Client: The site on this rhamnulose-1-phosphate aldolase, from a Bacteroidales bacterium, mixes oily side chains with charges of both signs. How does a nanobody cover the former while accommodating the latter?

The target sequence is: MLFTDTINLCAEVAGMLWQRGWAERNGGNLVVNITSDVDDNIRRLPPLVAPVAIGTTLEAIAGQYFYCKATGCRMRDLARKPMDNGVIIRIAPSGEAYEIIACKPLQPTSELPSHLAIHNYLAANRQEMKASLHTHPTELVALSHVEELCNTERMNETLWSMIPETRLFCPKGLGFLPYAEPGSQELADGTLEQLHEHDAVMWEKHGMIAVGTDMMDAFDTIDILNKAAQIRCAIPC

The starting nanobody is: EVQLVESGGGLVQAGGSLRLSCVASGITDWGNYLAWYRQPPGNERDWVATIDDDDTYSADSVKGRFTVSRDNAKNTLYLQMNSLEPEDTATYYCWDLYYVIWGQGTLVTVSS

Modelled complex:
């Protein structure tokens, strides 16, 4: 896949998130591994600013390249101008820092460390999975307010029972995490643990994150799960 | 074939000015991210300045002294370099993100 095709796919998904009402203001973020899409012209780019320490060593993604939503940017703006609202980074050979190499000296999403930890796991264990997507799908978040559904087993029994396509396309189901402070190590660690068994993780009263082979695949996982949630919410009491 | 050709380099005294040009050929719409980079002798290539539609960005080492601009009718990117210092001695390259290409470079030498 061409480098620009991968970024344009992110823009398309960002537009769909905005249209669905899942990305209010600067809500949500996305990161995609573009290592297979870069050539020597990209590899020779120097950093725009000093390297940024990650705070840990991410060996499996050392030397790899990512496109990331920039901090404070809106998904609807990314949809129109992805190069204005995202950055390209590369992980230092040490795995201990990242460099912002294009397009301008914007900061990546403040949640980048959590995404990089996920991508480090994916590179080591699930190499086909290139994309991670965090968003606020309305009906899934609504169901996460229902105490009886706030665990992996009960949430999935509910979602799978709505239409047959839910289990067909999401047989691993949705991992459920109880509320944890946004941006916390607790949320990040719990999310990574759930990704051993799932491709999507629900964050109680907050939102969710999904991984996929590309950004459309990550979006499709969220979309089918939220369709089940929409049906559940539409059933009269 | 898309090509970027830099020009305007040369020898200049410290405190002087130069204007570099980068002409693109083989394209009809040059509306992407365009940048100047430089490679000092014996060193790695460094970012100098970027122009992105209406916005410009510059490295701290050249801010206030160098100005990037463009002329879309001529498919030309410019770098106006003022108050030149010996540390500005480098080969200057233009770069286009959309076509993912570099120019061949133009040498600037600033004597003290």
């Amino acid at each position: 896949m061409l480098f620009t095709d991968t970024i344009n796919l992110c823009a398309e998904v960002a537009g769909m998130l905005w249209q669905r009402g899942w990305a209010e203001r600067n809500g949500g973020n996305l990161v995609v591994n573009i290592t297979s899409d870069v050539d020597d012209n990209i590899r020779r780019l120097p950093p725009l600013v000093a390297p940024v320490a990650i705070g840990t060593t991410l060996e499996a993604i050392a030397g790899q390249y990512f496109y990331c939503k920039a901090t404070g940017c809106r998904m609807r703006d990314l949809a129109r101008k992805p190069m204005d609202n995202g950055v390209i980074i590369r992980i230092a050979p040490s795995g201990e820092a990242y460099e912002i190499i294009a397009c301008k000296p914007l900061q990546p999403t403040s949640e980048l460390p959590s995404h990089l930890a996920i991508h480090n796991y994916l590179a080591a264990n699930r190499q086909e999975m290139k994309a991670s997507l965090h968003t606020h799908p309305t009906e899934l978040v609504a169901l996460s307010h229902v105490e009886e559904l706030c665990n992996t087993e009960r949430m999935n029994e509910t979602l799978w029972s709505m239409i047959p396509e839910t289990r067909l396309f999401c047989p691993k189901g949705l991992g459920f995490l109880p509320y944890a402070e946004p941006g916390s190590q607790e949320l990040a660690d719990g999310t990574l643990e759930q990704l051993h068994e799932h491709d999507a993780v629900m964050w109680e009263k907050h939102g969710m994150i999904a991984v996929g082979t590309d950004m459309m695949d990550a979006f499709d996982t969220i979309d089918i799960l939220n369709k089940a949630a929409q049906i559940r919410c539409a059933i009269p009491c | 074939e898309v090509q970027l050709v830099e020009s305007g380099g040369g020898l200049v005294q410290a405190g002087g000015s130069l204007r570099l040009s980068c002409v693109a050929s083989g394209i009809t719409d040059w509306g992407n991210y365009l940048a100047w980079y430089r490679q000092p002798p014996g060193n790695e290539r460094d970012w100098v300045a970027t122009i992105d539609d209406d916005d410009t960005y510059s490295a701290d080492s050249v801010k206030g002294r160098f100005t990037v601009s463009r002329d879309n009718a001529k498919n030309t990117l410019y770098l106006q370099m003022n108050s030149l210092e010996p540390e500005d001695t480098a080969t200057y390259y233009c770069w286009d993100l959309y076509y993912v290409i570099w120019g061949q470079g133009t040498l600037v030498t600033v004597s003290s």

Consultant: We can take it edit by edit, comparing each step with the template, the best design so far. All structures and binding effects here are computed, not measured. Numbering runs sequentially along each chain and follows no antibody scheme.

Client: The first step is L97K in the binder's CDR3, where leucine rests against the target's F3, M83 and C103.

Consultant: Predicted binding is sharply reduced, and no reliable bound arrangement emerges. Lysine probably brings a charge into a nonpolar patch with nothing to compensate for its lost water.

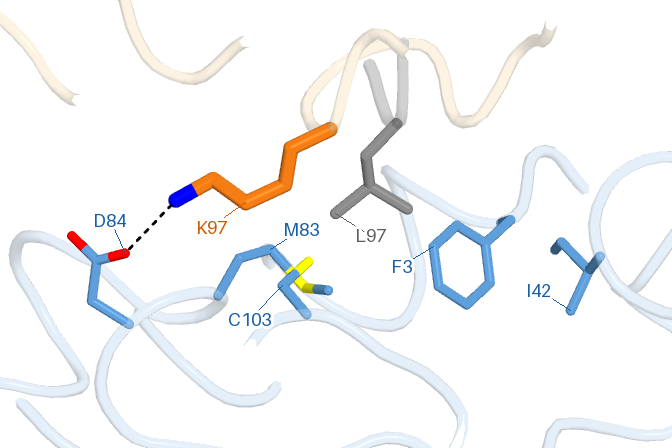
L97K is shown near target F3, M83 and C103, with the old side chain gray, the new one orange and target residues blue. Each close-up shows one of several predicted models, with close polar atoms joined by dashes; a bond that most other predictions lack is treated as absent in the text.

Client: What about T50Y in CDR2? That threonine only grazes the target's C103.

Consultant: The modelled interaction gets weaker, and the nanobody's placement becomes uncertain. There may be too little room for a ring.

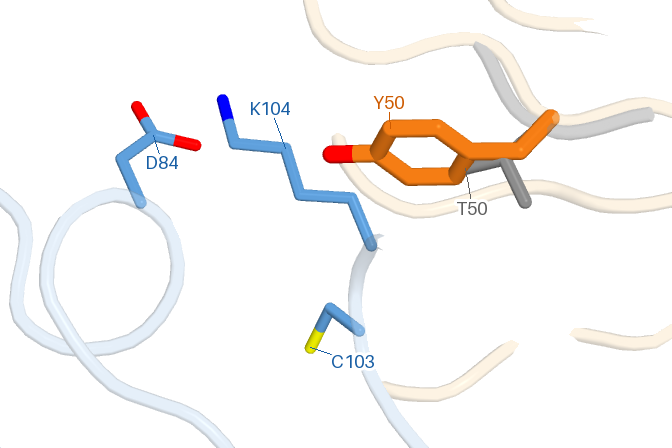
T50Y is shown with target D84, C103 and K104.

Client: Also in CDR2, D52 forms a salt bridge with the target's K104 but lies near its negative D84. What does D52N do?

Consultant: It is predicted to be neutral. Asparagine gives up the salt bridge, removes the repulsion and hydrogen-bonds to D84, so gains and losses plausibly cancel. The template keeps aspartate.

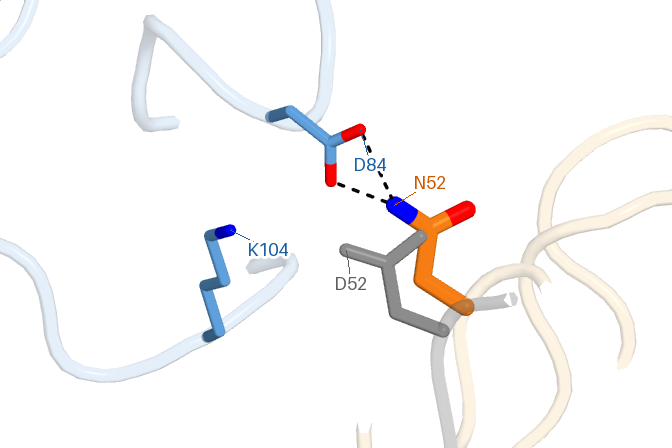
D52N is shown with target D84 and K104.

Client: Next is D29Q/N32E in CDR1. Neither original residue has a lasting contact with the target.

Consultant: Predicted binding is improved, and this pair enters the template. Neither new side chain makes a steady contact either, though the binder's T50 gains a hydrogen bond to the backbone of target C103. The effect may be indirect, and I cannot credit either edit alone.

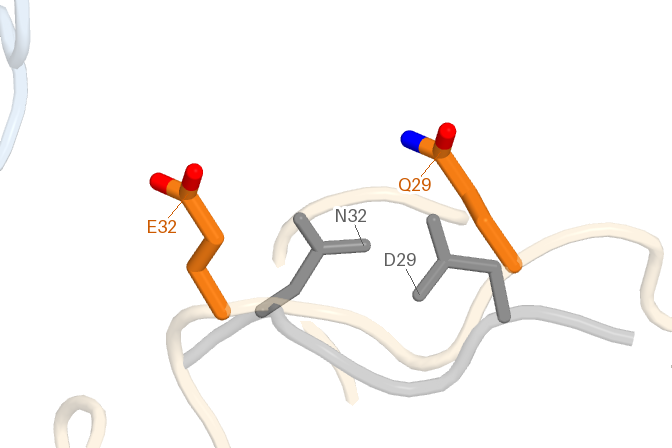
D29Q/N32E is shown, with no target residue close enough to draw.

Client: With T50 now bonded to that backbone, how does T50V fare?

Consultant: The modelled interaction gets weaker. Valine merely brushes C103 and K104, and the binder's Y57 loses its hydrogen bond to K104. Valine resembles threonine in size but lacks the hydroxyl, which suggests that a small polar group suits this spot.

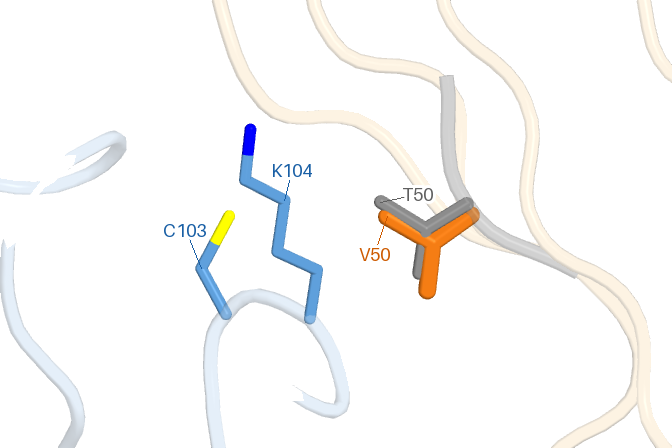
T50V is shown with target C103 and K104.

Client: And D52S, again replacing the aspartate that pairs with target K104 beside D84?

Consultant: Predicted binding is essentially unchanged, so aspartate stays. Serine hydrogen-bonds to D84 as asparagine does, apparently making the same even trade.

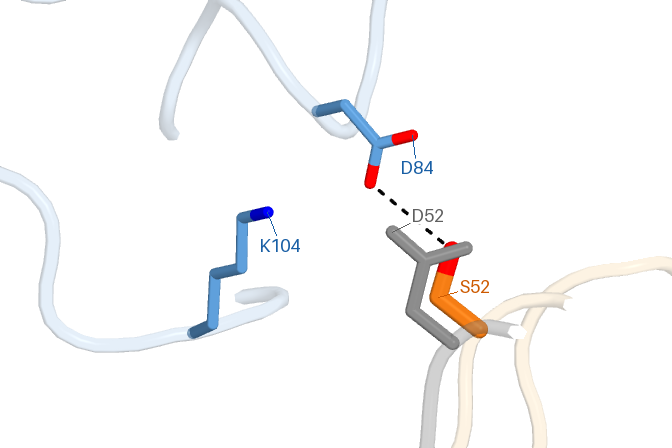
D52S is shown with target D84 and K104.

Client: In CDR1, Y33 lies against the target's M83, D84 and C103, and hydrogen-bonds to both the side chain and backbone of D84. What happens with Y33W?

Consultant: That edit is predicted to be deleterious. Tryptophan covers the same residues and reaches K104, but the hydrogen bonds disappear, and the binder's V100 loses touch with target F3. A bigger ring seems a poor substitute for tyrosine's hydroxyl.

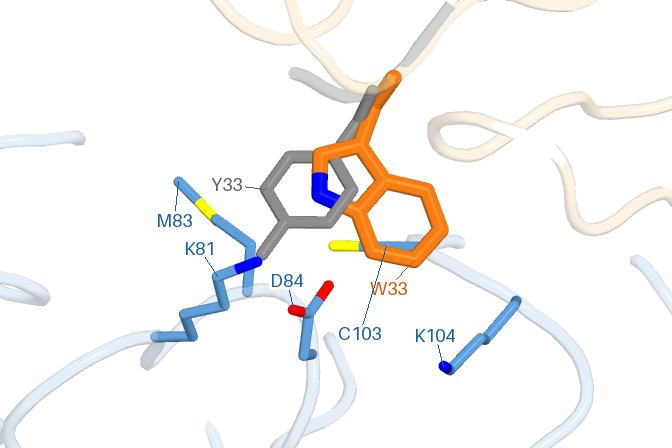
Y33W is shown with target K81, M83, D84, C103 and K104.

Client: E32 has no persistent partner on the target in this template. What about E32G?

Consultant: Predicted binding is reduced. Glycine has no partner either, so the contacts do not explain this. It might loosen CDR1 or remove a longer-range attraction.

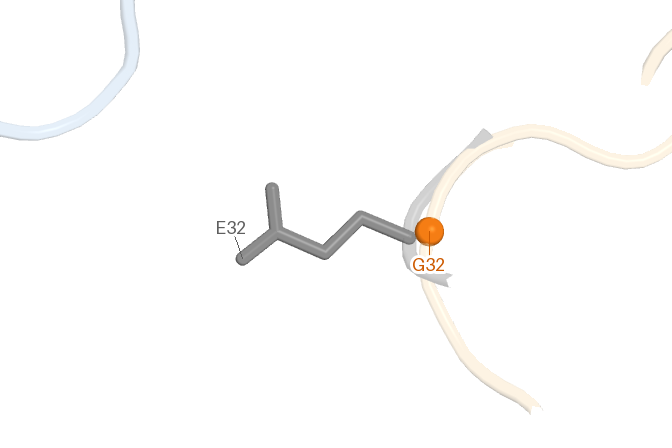
E32G is shown, with no target residue near enough to appear.

Client: Now V100F in CDR3. Valine nestles against the target's F3 and I42, while its backbone hydrogen-bonds to N41.

Consultant: The modelled interaction gets much weaker, with no dependable binding geometry. Both residues are hydrophobic, so the likely trouble is a ring too large for the space valine occupies.

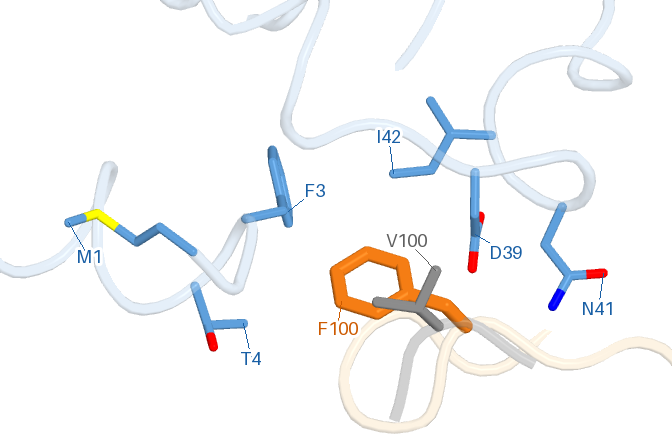
V100F is shown with target M1, F3, N41 and I42.

Client: L97K comes up again, now with D29Q/N32E present. Leucine still touches target F3, M83 and C103.

Consultant: Once more it is predicted to be strongly deleterious, and the complex cannot be modelled with confidence. The CDR1 edits apparently do nothing to make this patch hospitable to a charge.

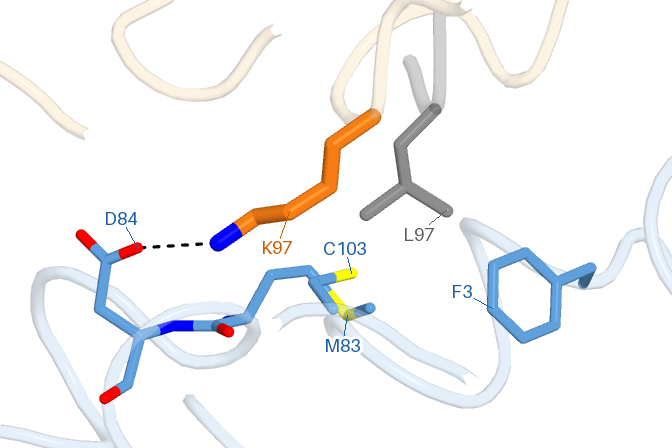
L97K on the updated template is shown with target F3, M83, D84 and C103.

Client: What if D52, between the target's K104 and D84, takes the edit D52Y?

Consultant: Predicted binding is greatly reduced, and the nanobody has no well-defined position. Since asparagine and serine are tolerated, losing the charge is unlikely to be the cause. Bulk is the better suspect.

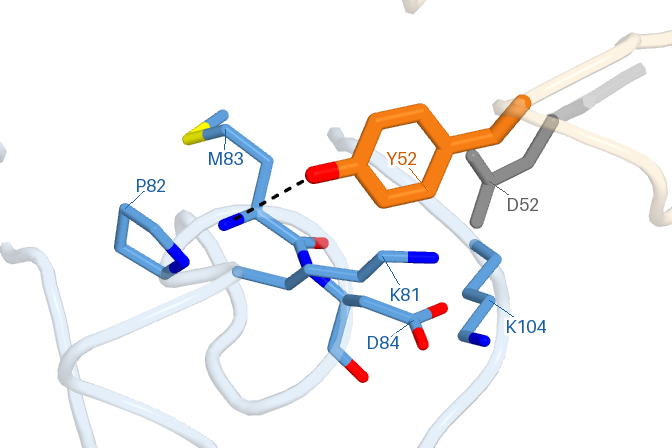
D52Y is shown with target K81, M83, D84 and K104.

Client: And L97V, at the leucine that spans target F3, M83 and C103?

Consultant: The modelled interaction gets weaker. Valine retains only C103, and the binder's W95 loses contact with target N41. Being nonpolar seems insufficient here without leucine's reach.

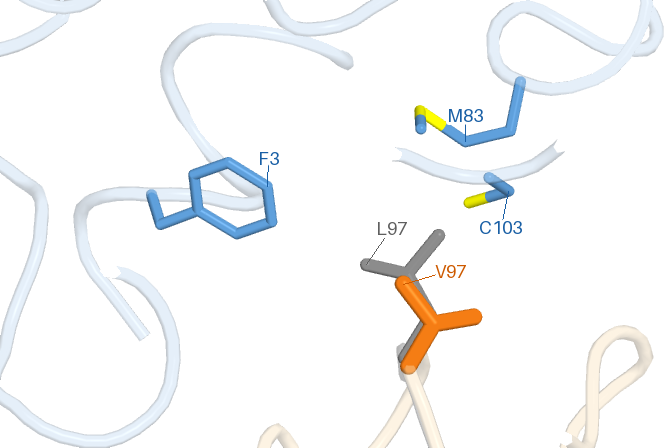
L97V is shown with target F3, M83 and C103.

Client: W95 itself, in CDR3, presses against the target's N41, I42 and L45. What does W95I do?

Consultant: It is predicted to be beneficial and joins the template. Isoleucine only skims L45, but other contacts shift. The binder's Y33 gains target F3 and its Y98 gains M1, while L97 leaves F3 and Y37 leaves L45. Binder E32 approaches the like-charged D84, and binder R45 moves away from the like-charged R44. Removing the large ring may let the surfaces settle together differently.

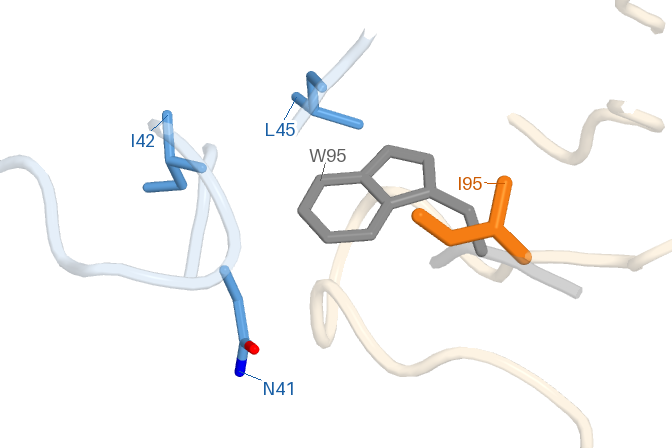
W95I is shown with target N41, I42 and L45.

Client: Then comes I95M, replacing that isoleucine and its faint contact with target L45.

Consultant: Predicted binding is greatly improved, so methionine goes into the template. It too hardly meets L45. However, framework Y37 regains L45, and framework W102 hydrogen-bonds to the backbone of target N41. The gain comes despite R45 returning near R44, T50 losing its bond to C103 and V100 leaving target M1. Perhaps a flexible, unbranched side chain lets its neighbours seat better than either tryptophan or isoleucine does.

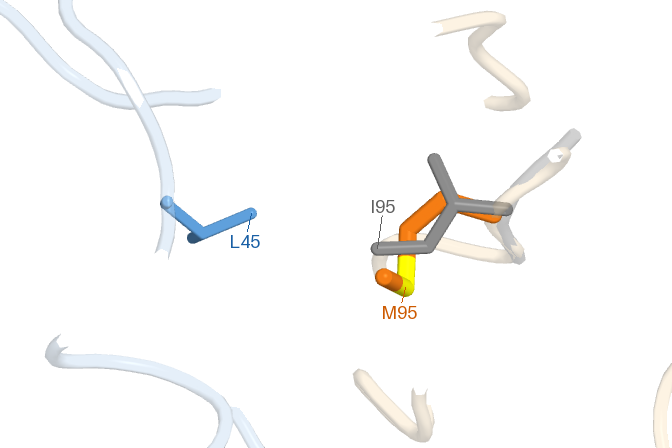
I95M is shown with target L45.

Client: What about Y99F/I101N in CDR3? Y99 lightly touches the target's M1, and I101 its N41.

Consultant: The modelled interaction gets far weaker. F99 has no steady contact, and N101 remains marginal at N41. The binder's Y98 picks up target T4 but loses F3 and a backbone-to-backbone hydrogen bond with L2, and Y33 also loses F3. The pair may disturb how CDR3 meets the start of the target chain, though their separate effects are unknown.

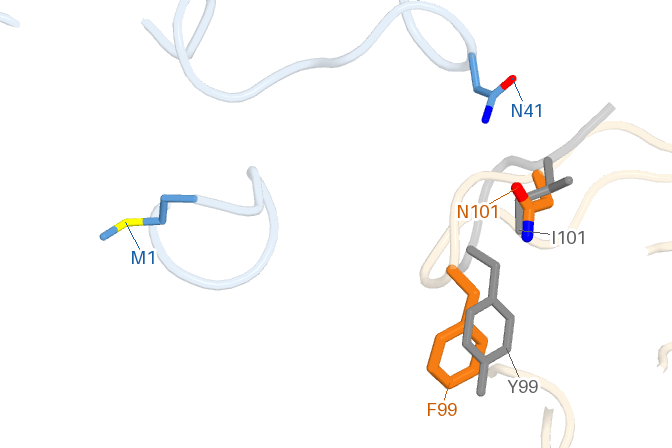
Y99F/I101N is shown with target M1 and N41.

Client: And Y57F/L97F? In CDR2, Y57 lies along the target's K104 and P105 and hydrogen-bonds to K104, while L97 now contacts just C103.

Consultant: Together they are predicted to be deleterious. F57 keeps the packing without the hydrogen bond, and F97 touches target L2, A102 and C103. T50 recovers its bond to C103, but Y37 loses L45, W102 loses its bond to N41, and R45 draws away from R44. The missing hydroxyl, a shift caused by the larger ring, or both could be responsible.

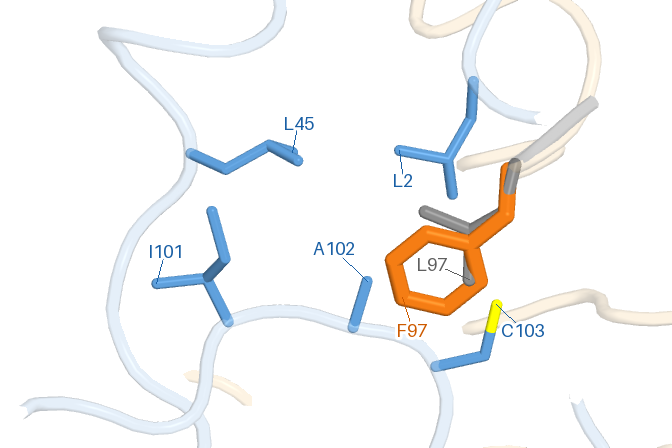
The L97F edit of Y57F/L97F is shown with target L2, L45, A102 and C103.

Client: Which design comes out best overall?

Consultant: The one carrying D29Q/N32E/W95M. Its predicted binding is much improved over the start, and its interface is modelled with confidence. In this complex, E32 forms a salt bridge with the target's K81.

Its sequence is: EVQLVESGGGLVQAGGSLRLSCVASGITQWGEYLAWYRQPPGNERDWVATIDDDDTYSADSVKGRFTVSRDNAKNTLYLQMNSLEPEDTATYYCMDLYYVIWGQGTLVTVSS

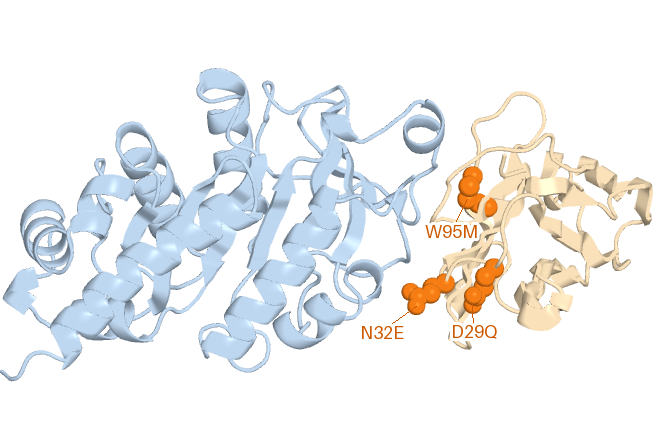
The final complex is shown with the target pale blue, the binder pale orange and the side chains that differ from the start as orange spheres.

Client: So what does this target want from a binder?

Consultant: The predictions favor closely fitted nonpolar contacts supported by hydrogen bonds. Binder Y33 supplies both, covering target F3, M83 and C103 while bonding to D84. In CDR3, they favor leucine at 97 against C103 and compact valine at 100 among L2, N41, I42 and L45, with Y98 holding the start of the target chain. Position 95 does best with methionine, apparently through its neighbours. Framework Y37, W47 and W102 cover the target's stretch from N41 to L48, and Y57 meets K104 and P105, though none of these is edited alone.

At the polar positions, the predictions favor threonine at 50, glutamate over glycine at 32, and a small polar residue at 52, charged or not. They argue against lysine or valine at 97, tryptophan at 33, valine at 50, the paired edits Y99F/I101N and Y57F/L97F, and aromatic rings at 50, 52 or 100.